Mutating a nanobody against a DUF1330 domain protein

The target is a DUF1330 domain-containing protein from Pseudomonadota: MILKLTQDLSRGFVPWKEMYFENIARLEAIGGKLIFAGSEANDDNKMMVIMEFDSKEALQAFGGDEELKAKRAAAGALLETTVITPMSDESFY

The starting nanobody, numbered sequentially rather than by an antibody scheme: QVQLQESGGGLVQAGGSLRLSCAVSGSISSIHVLGWYRQAPGKQREFVASIISSGSLDYRDSVKGRFTISRDNAKNTVYLQMNSLKPEDTAVYYCNALEIEKRGRLNYKVYWGQGTQVTVSS

All structures and outcomes here are computed predictions, and none has been confirmed by experiment.

Binder V110, in CDR3, lies against the target's I24 and E28. Does predicted binding rise after V110→K? Yes, it rises, and this mutant becomes the incumbent, the best design so far. The lysine gives up I24 but forms a salt bridge with E28, and the binder shifts its pose. Pairing opposite charges probably helps, though the shift also rearranges other contacts.

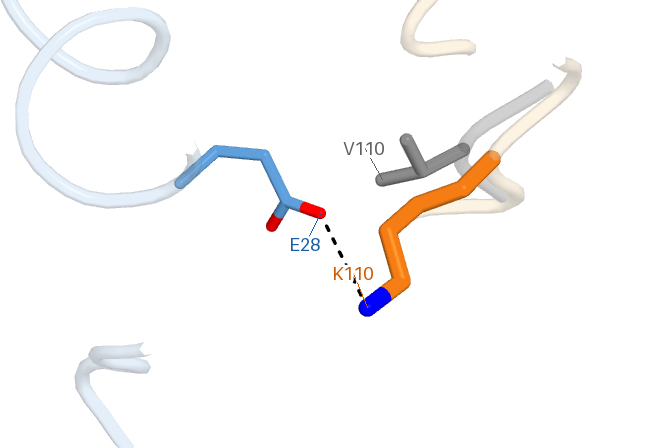
V110→K beside target E28, with the old binder laid onto the new pose, the old side chain gray, the new one orange and the target blue. Each close-up shows one of several predicted models, with close polar atoms joined by dashes; the text goes by what most predictions agree on, which may be fewer bonds.

In CDR2, binder D58 forms salt bridges with target R26 and K71, and the Y59 backbone hydrogen-bonds to R26. In CDR3, L106 touches target Y20, L34, I35 and F36, and Y108 touches I24. Does D58→V/Y59→H/L106→R/Y108→F help, hurt or make no difference? It hurts predicted binding badly, leaving no reliable docking. Removing the aspartate's charge and putting arginine on a hydrophobic patch are both plausible causes.

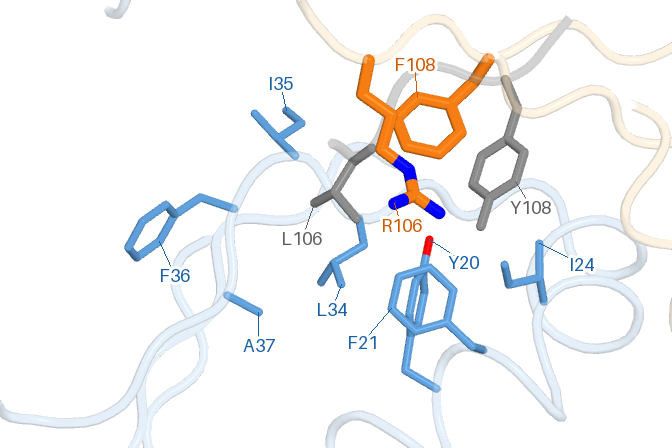
L106→R/Y108→F laid onto the earlier pose, near target Y20, F21, I24 and L34 to A37.

Binder H32, in CDR1, hydrogen-bonds to the backbone of target F21, while Y108 rests on target I24. Is H32→L/Y108→V expected to increase affinity? No, a large decrease is expected, and the binder's placement becomes uncertain. Leucine's side chain cannot make that hydrogen bond, and valine may be too short to replace the ring.

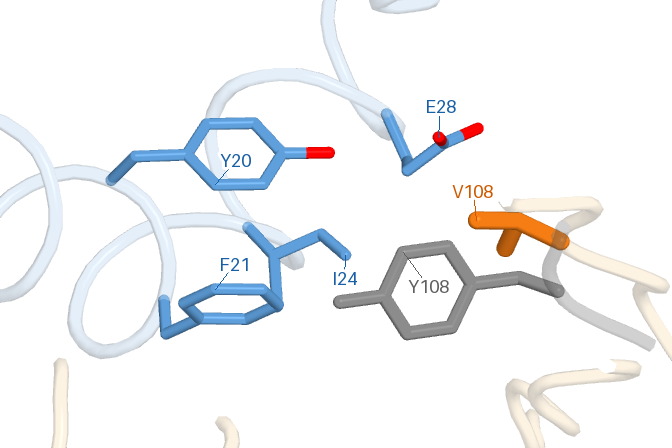
Y108→V with target Y20, F21, I24 and E28.

Binder D58 pairs with target R26 and K71, Y59 bonds to R26, and L98 and Y108 both cover I24. True or false: D58→Y/Y59→D/L98→T/Y108→F would boost predicted affinity? False; it drops sharply, with no dependable pose. The aspartate at 59 may be misplaced to inherit the salt bridges, and threonine offers I24 less nonpolar surface.

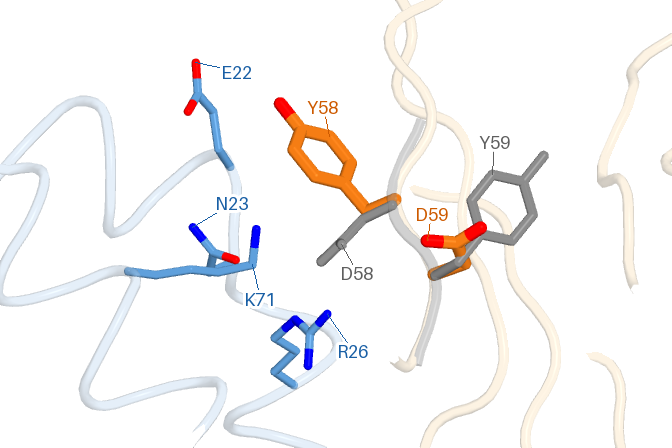
D58→Y/Y59→D laid onto the earlier pose, near target E22, N23, R26 and K71.

Binder S56 and G104 have no steady partners, L98 touches target I24, and K110 pairs with E28. Does modelled binding rise after S56→T/L98→N/G104→S/K110→L? Yes, and all four mutations enter the incumbent. The pose shifts: L110 spreads across target I24, A25 and E28, N98 hydrogen-bonds to the F21 backbone, S104 grazes K17, and T56 stays free. Broader packing may compensate for the salt bridge, though no single mutation can be credited.

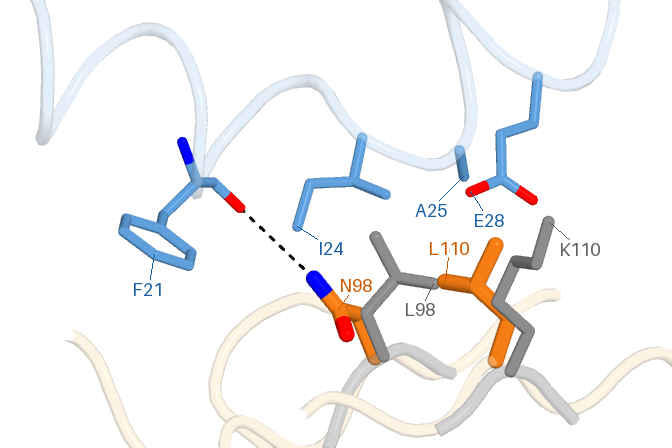
K110→L/L98→N near target F21, I24, A25 and E28, with the old binder laid onto the new pose.

Binder H32 now leans on target F21, and L106 on target Y20, L34 and I35. How does H32→Y/L106→G rate: helpful, harmful or neutral? It helps predicted binding, and both mutations are kept. Y32 hydrogen-bonds to target E18 and lies against F21 and E22, while G106 only brushes F21 and binder R103 loses a backbone bond to K17. The tyrosine's longer reach along the helix may outweigh those losses, or glycine may let the loop relax.

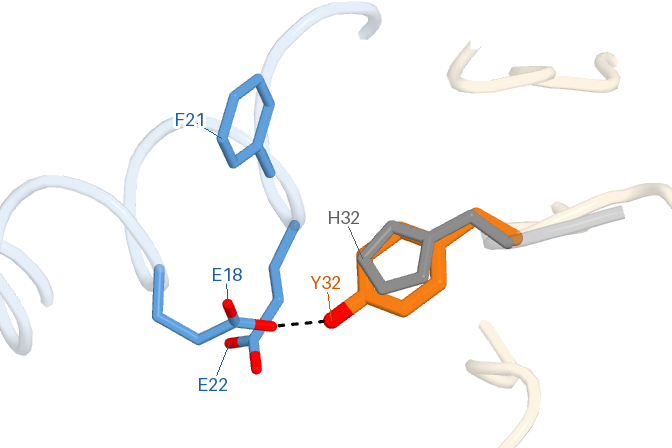
H32→Y with target E18, F21 and E22.

Binder V33 touches target E22, G106 skims F21, Y108 contacts I24 and hydrogen-bonds to E28, and L110 spans I24, A25 and E28. Is V33→F/G106→Y/Y108→T/L110→F expected to increase affinity? No, a steep decrease is expected, without a trustworthy pose. Three new rings may crowd the interface, while threonine probably cannot reach E28.

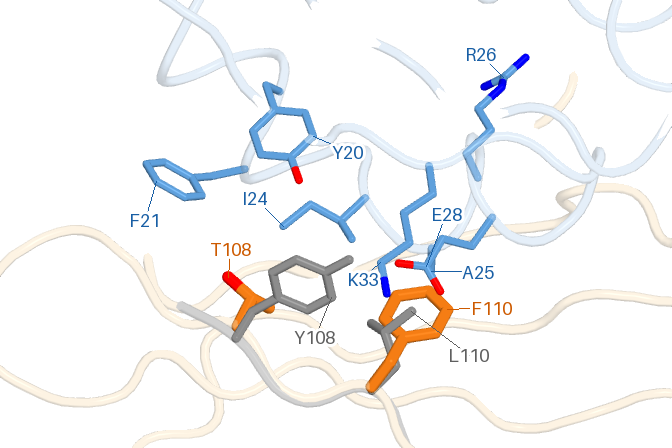
Y108→T/L110→F laid onto the earlier pose, near target Y20, F21, I24, A25, R26, E28 and K33.

Binder I52, in CDR2, sits against target E22. True or false: I52→L would raise predicted affinity? False; it stays about level, and the incumbent stands. Leucine makes the same contact, which suggests that this spot is indifferent to where the side chain branches.

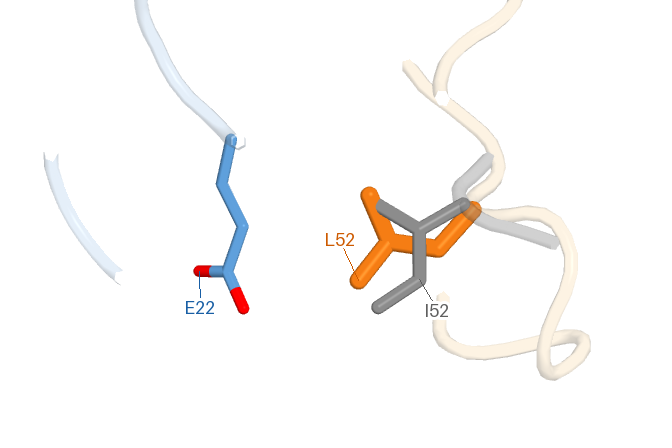
I52→L beside target E22.

Binder Y32, I100 and R103 gather around target F21, with Y32 also touching E22 and bonding to E18, and R103 forming a salt bridge with E18. L110 covers target I24, A25 and E28. Does computed binding rise after Y32→H/I100→V/R103→Q/L110→D? No, it falls a long way, and no clear pose emerges. Glutamine removes the charge facing E18, aspartate likely repels E28, and smaller side chains may leave F21 exposed.

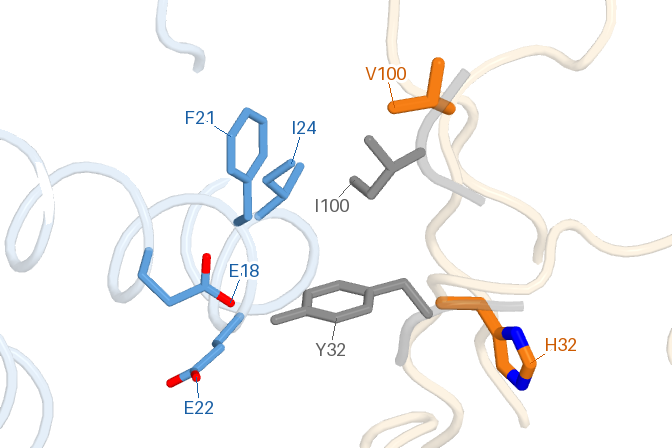
Y32→H/I100→V laid onto the earlier pose, near target E18, F21, E22 and I24.

Binder R103 engages target E18 and F21, and S104 lightly touches K17. Y108 and L110 share target I24 and E28, with L110 also reaching A25. Is R103→K/S104→V/Y108→A/L110→M helpful, harmful or neutral? It is very harmful to predicted binding, and the docking is unreliable. Lysine keeps the charge and methionine stays hydrophobic, so suspicion falls on alanine, which removes both the ring and the hydroxyl that bonds to E28.

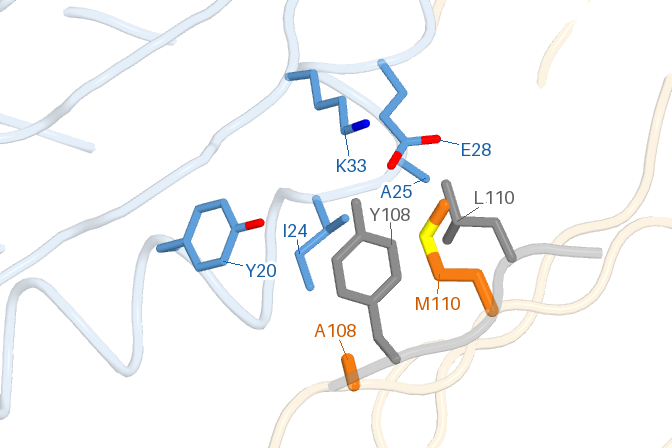
L110→M/Y108→A with target Y20, I24, A25, E28 and K33.

Binder Y32 contacts target E18, F21 and E22, and binder L34 has no steady partner. N98 bonds to the target's F21 backbone, and L110 covers I24, A25 and E28. Is Y32→H/L34→M/N98→L/L110→V expected to increase affinity? No, a large decrease is expected. L98 meets F21 and I24, and M34 stays free, but H32 hardly reaches F21 and V110 misses A25. Binder W112 gains a bond to target E28, while V33, Q44 and D61 lose contacts. Thinner coverage of the helix may be responsible.

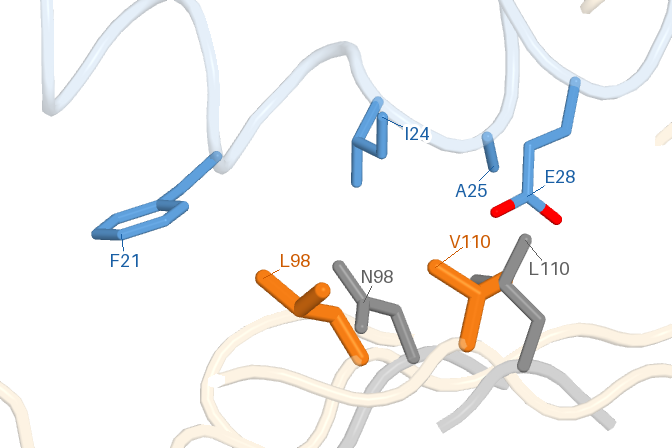
L110→V/N98→L with target F21, I24, A25 and E28.

Binder Y32 lies along target E18, F21 and E22, I52 touches E22, G106 brushes F21, and K109 has no steady partner. True or false: Y32→H/I52→L/G106→V/K109→D would boost predicted affinity? False; it goes down sharply. L52 keeps E22, but H32 only grazes F21, V106 and D109 make no lasting contact, and L110 slips off I24. Since I52→L was neutral alone, losing the tyrosine is a likelier cause, perhaps along with adding negative charge against an acidic helix.

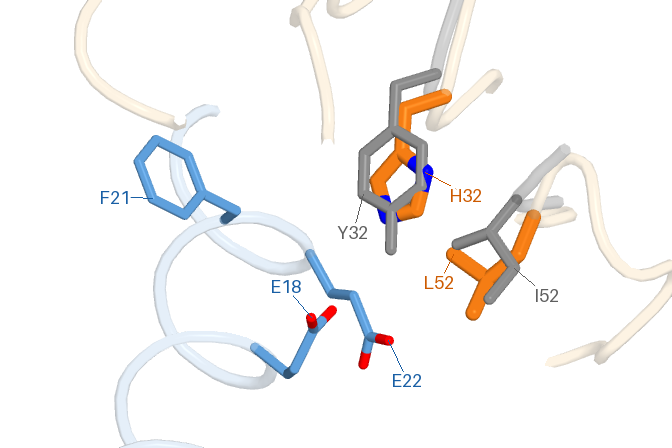
Y32→H/I52→L with target E18, F21 and E22.

Binder Y32 meets target E18, F21 and E22, T56 is free, N98 bonds to the F21 backbone, and L110 spans I24, A25 and E28. Does predicted binding rise after Y32→H/T56→S/N98→L/L110→V? No, it falls steeply. H32 bonds to E18 but no longer covers F21 or E22, S56 stays free, and L98 meets F21 and I24. V110 loses A25, and Y108 lets go of E28 as W112 bonds to it. A hydrogen bond from position 32 apparently cannot make up for the lost packing.

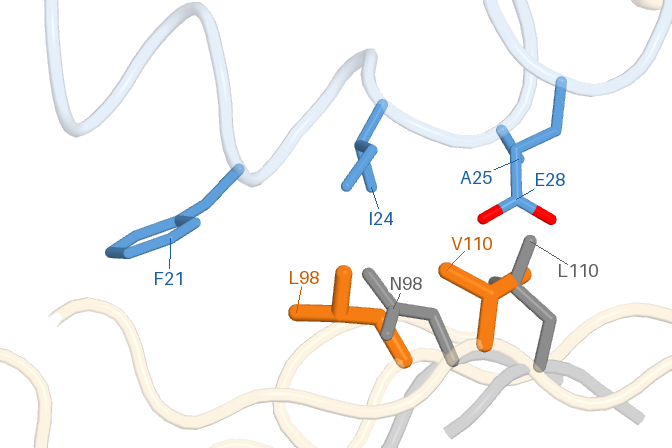
L110→V/N98→L against target F21, I24, A25 and E28.

Binder I52 touches target E22, N96 skims A25, N98 bonds to the F21 backbone, and K102 has no steady partner. Does I52→L/N96→S/N98→L/K102→N help, hurt or change nothing? It helps predicted binding and becomes the incumbent. L98 takes up target I24 as L110 releases it, while positions 52, 96 and 102 behave as before. Binder R103 regains its backbone bond to K17, and W112 reaches A29. The gain may reflect better overall seating, and it suggests that N98→L was not by itself behind the earlier drops.

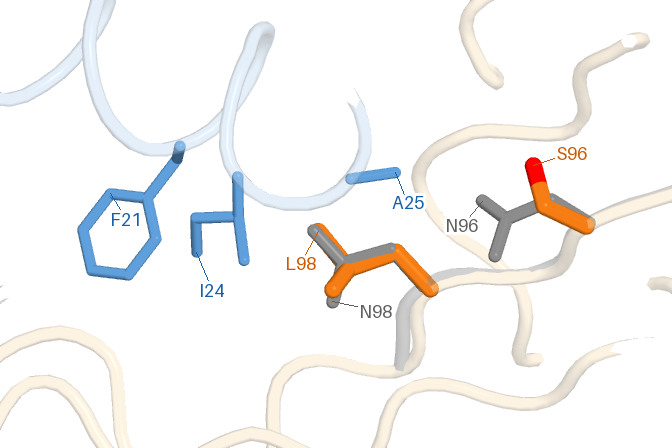
N98→L/N96→S with target F21, I24 and A25.

Binder Y32 now contacts only target F21, and L98 rests on I24, while S96 and G106 lightly touch A25 and F21, respectively. Is Y32→F/S96→N/L98→V/G106→P expected to increase affinity? No, a large decrease is expected, with no credible pose. Valine may fall short of I24, and proline may distort CDR3. Phenylalanine keeps the ring, so the contacts do not reveal its part in the result.

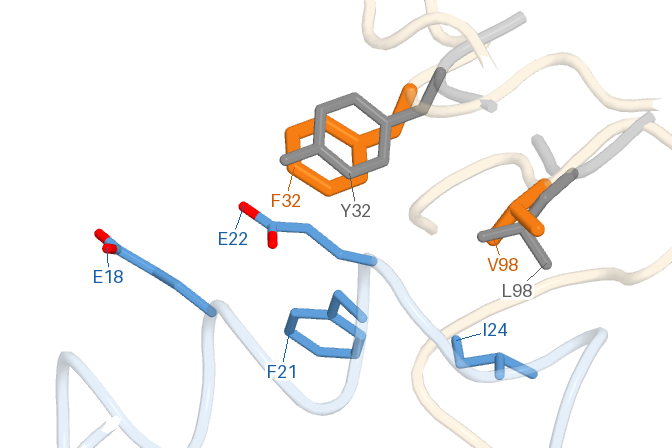
Y32→F/L98→V with target E18, F21, E22 and I24.

Binder Y32 rests on target F21, and L110 on A25 and E28. True or false: Y32→K/L110→H would boost predicted affinity? False; it drops heavily, and the binder cannot be placed with confidence. Although glutamates lie nearby, lysine probably replaces the ring poorly, and histidine may fit A25 less well than leucine does.

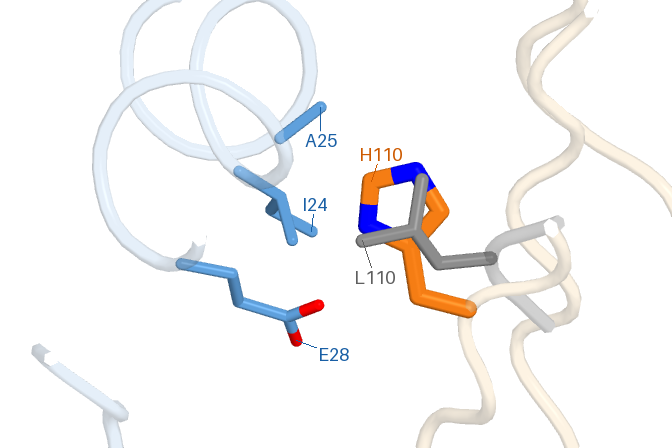
L110→H with target I24, A25 and E28.

The best design overall is the I52→L/N96→S/N98→L/K102→N mutant. It is predicted to bind far better than the starting nanobody, with a confidently modelled interface, and it differs from the start by H32→Y/I52→L/S56→T/N96→S/K102→N/G104→S/L106→G/V110→L.

Its sequence is: QVQLQESGGGLVQAGGSLRLSCAVSGSISSIYVLGWYRQAPGKQREFVASILSSGTLDYRDSVKGRFTISRDNAKNTVYLQMNSLKPEDTAVYYCSALEIENRSRGNYKLYWGQGTQVTVSS

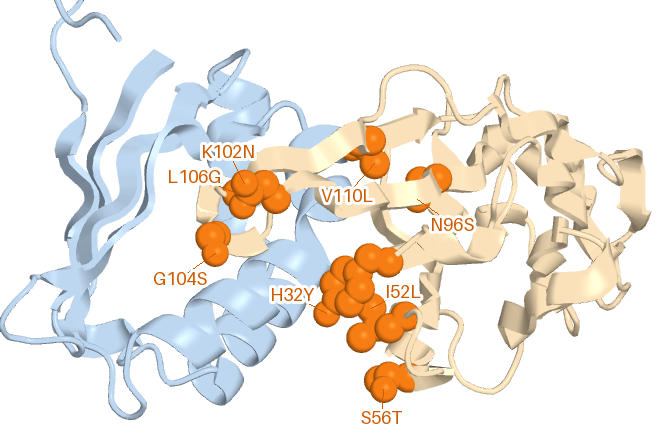
The whole final complex, with the target pale blue, the binder pale orange and side chains that differ from the start as orange spheres.

The predictions favor a binder that covers the target's helical stretch from K17 to I30 with rings and aliphatic side chains, and meets its charges with complementary groups. Target F21 is held by binder Y32, I100 and R103, whose positive charge also pairs with E18. Target I24 takes L98 and Y108, and the latter hydrogen-bonds to E28. At binder position 110, lysine beats valine, and leucine serves in the best design, covering A25 and E28. Either leucine or isoleucine suits position 52. Framework residues Y37, R45, F47 and W112 cover target A25, R26 and A29, while binder D58 supplies an acidic partner for K71.

The predictions weigh against replacing Y108, Y32 or D58, since every mutant that did so fared far worse, although always with other mutations present. On similarly mixed evidence, they discourage shortening L98, removing the charge of R103, and placing an acid or a ring at position 110.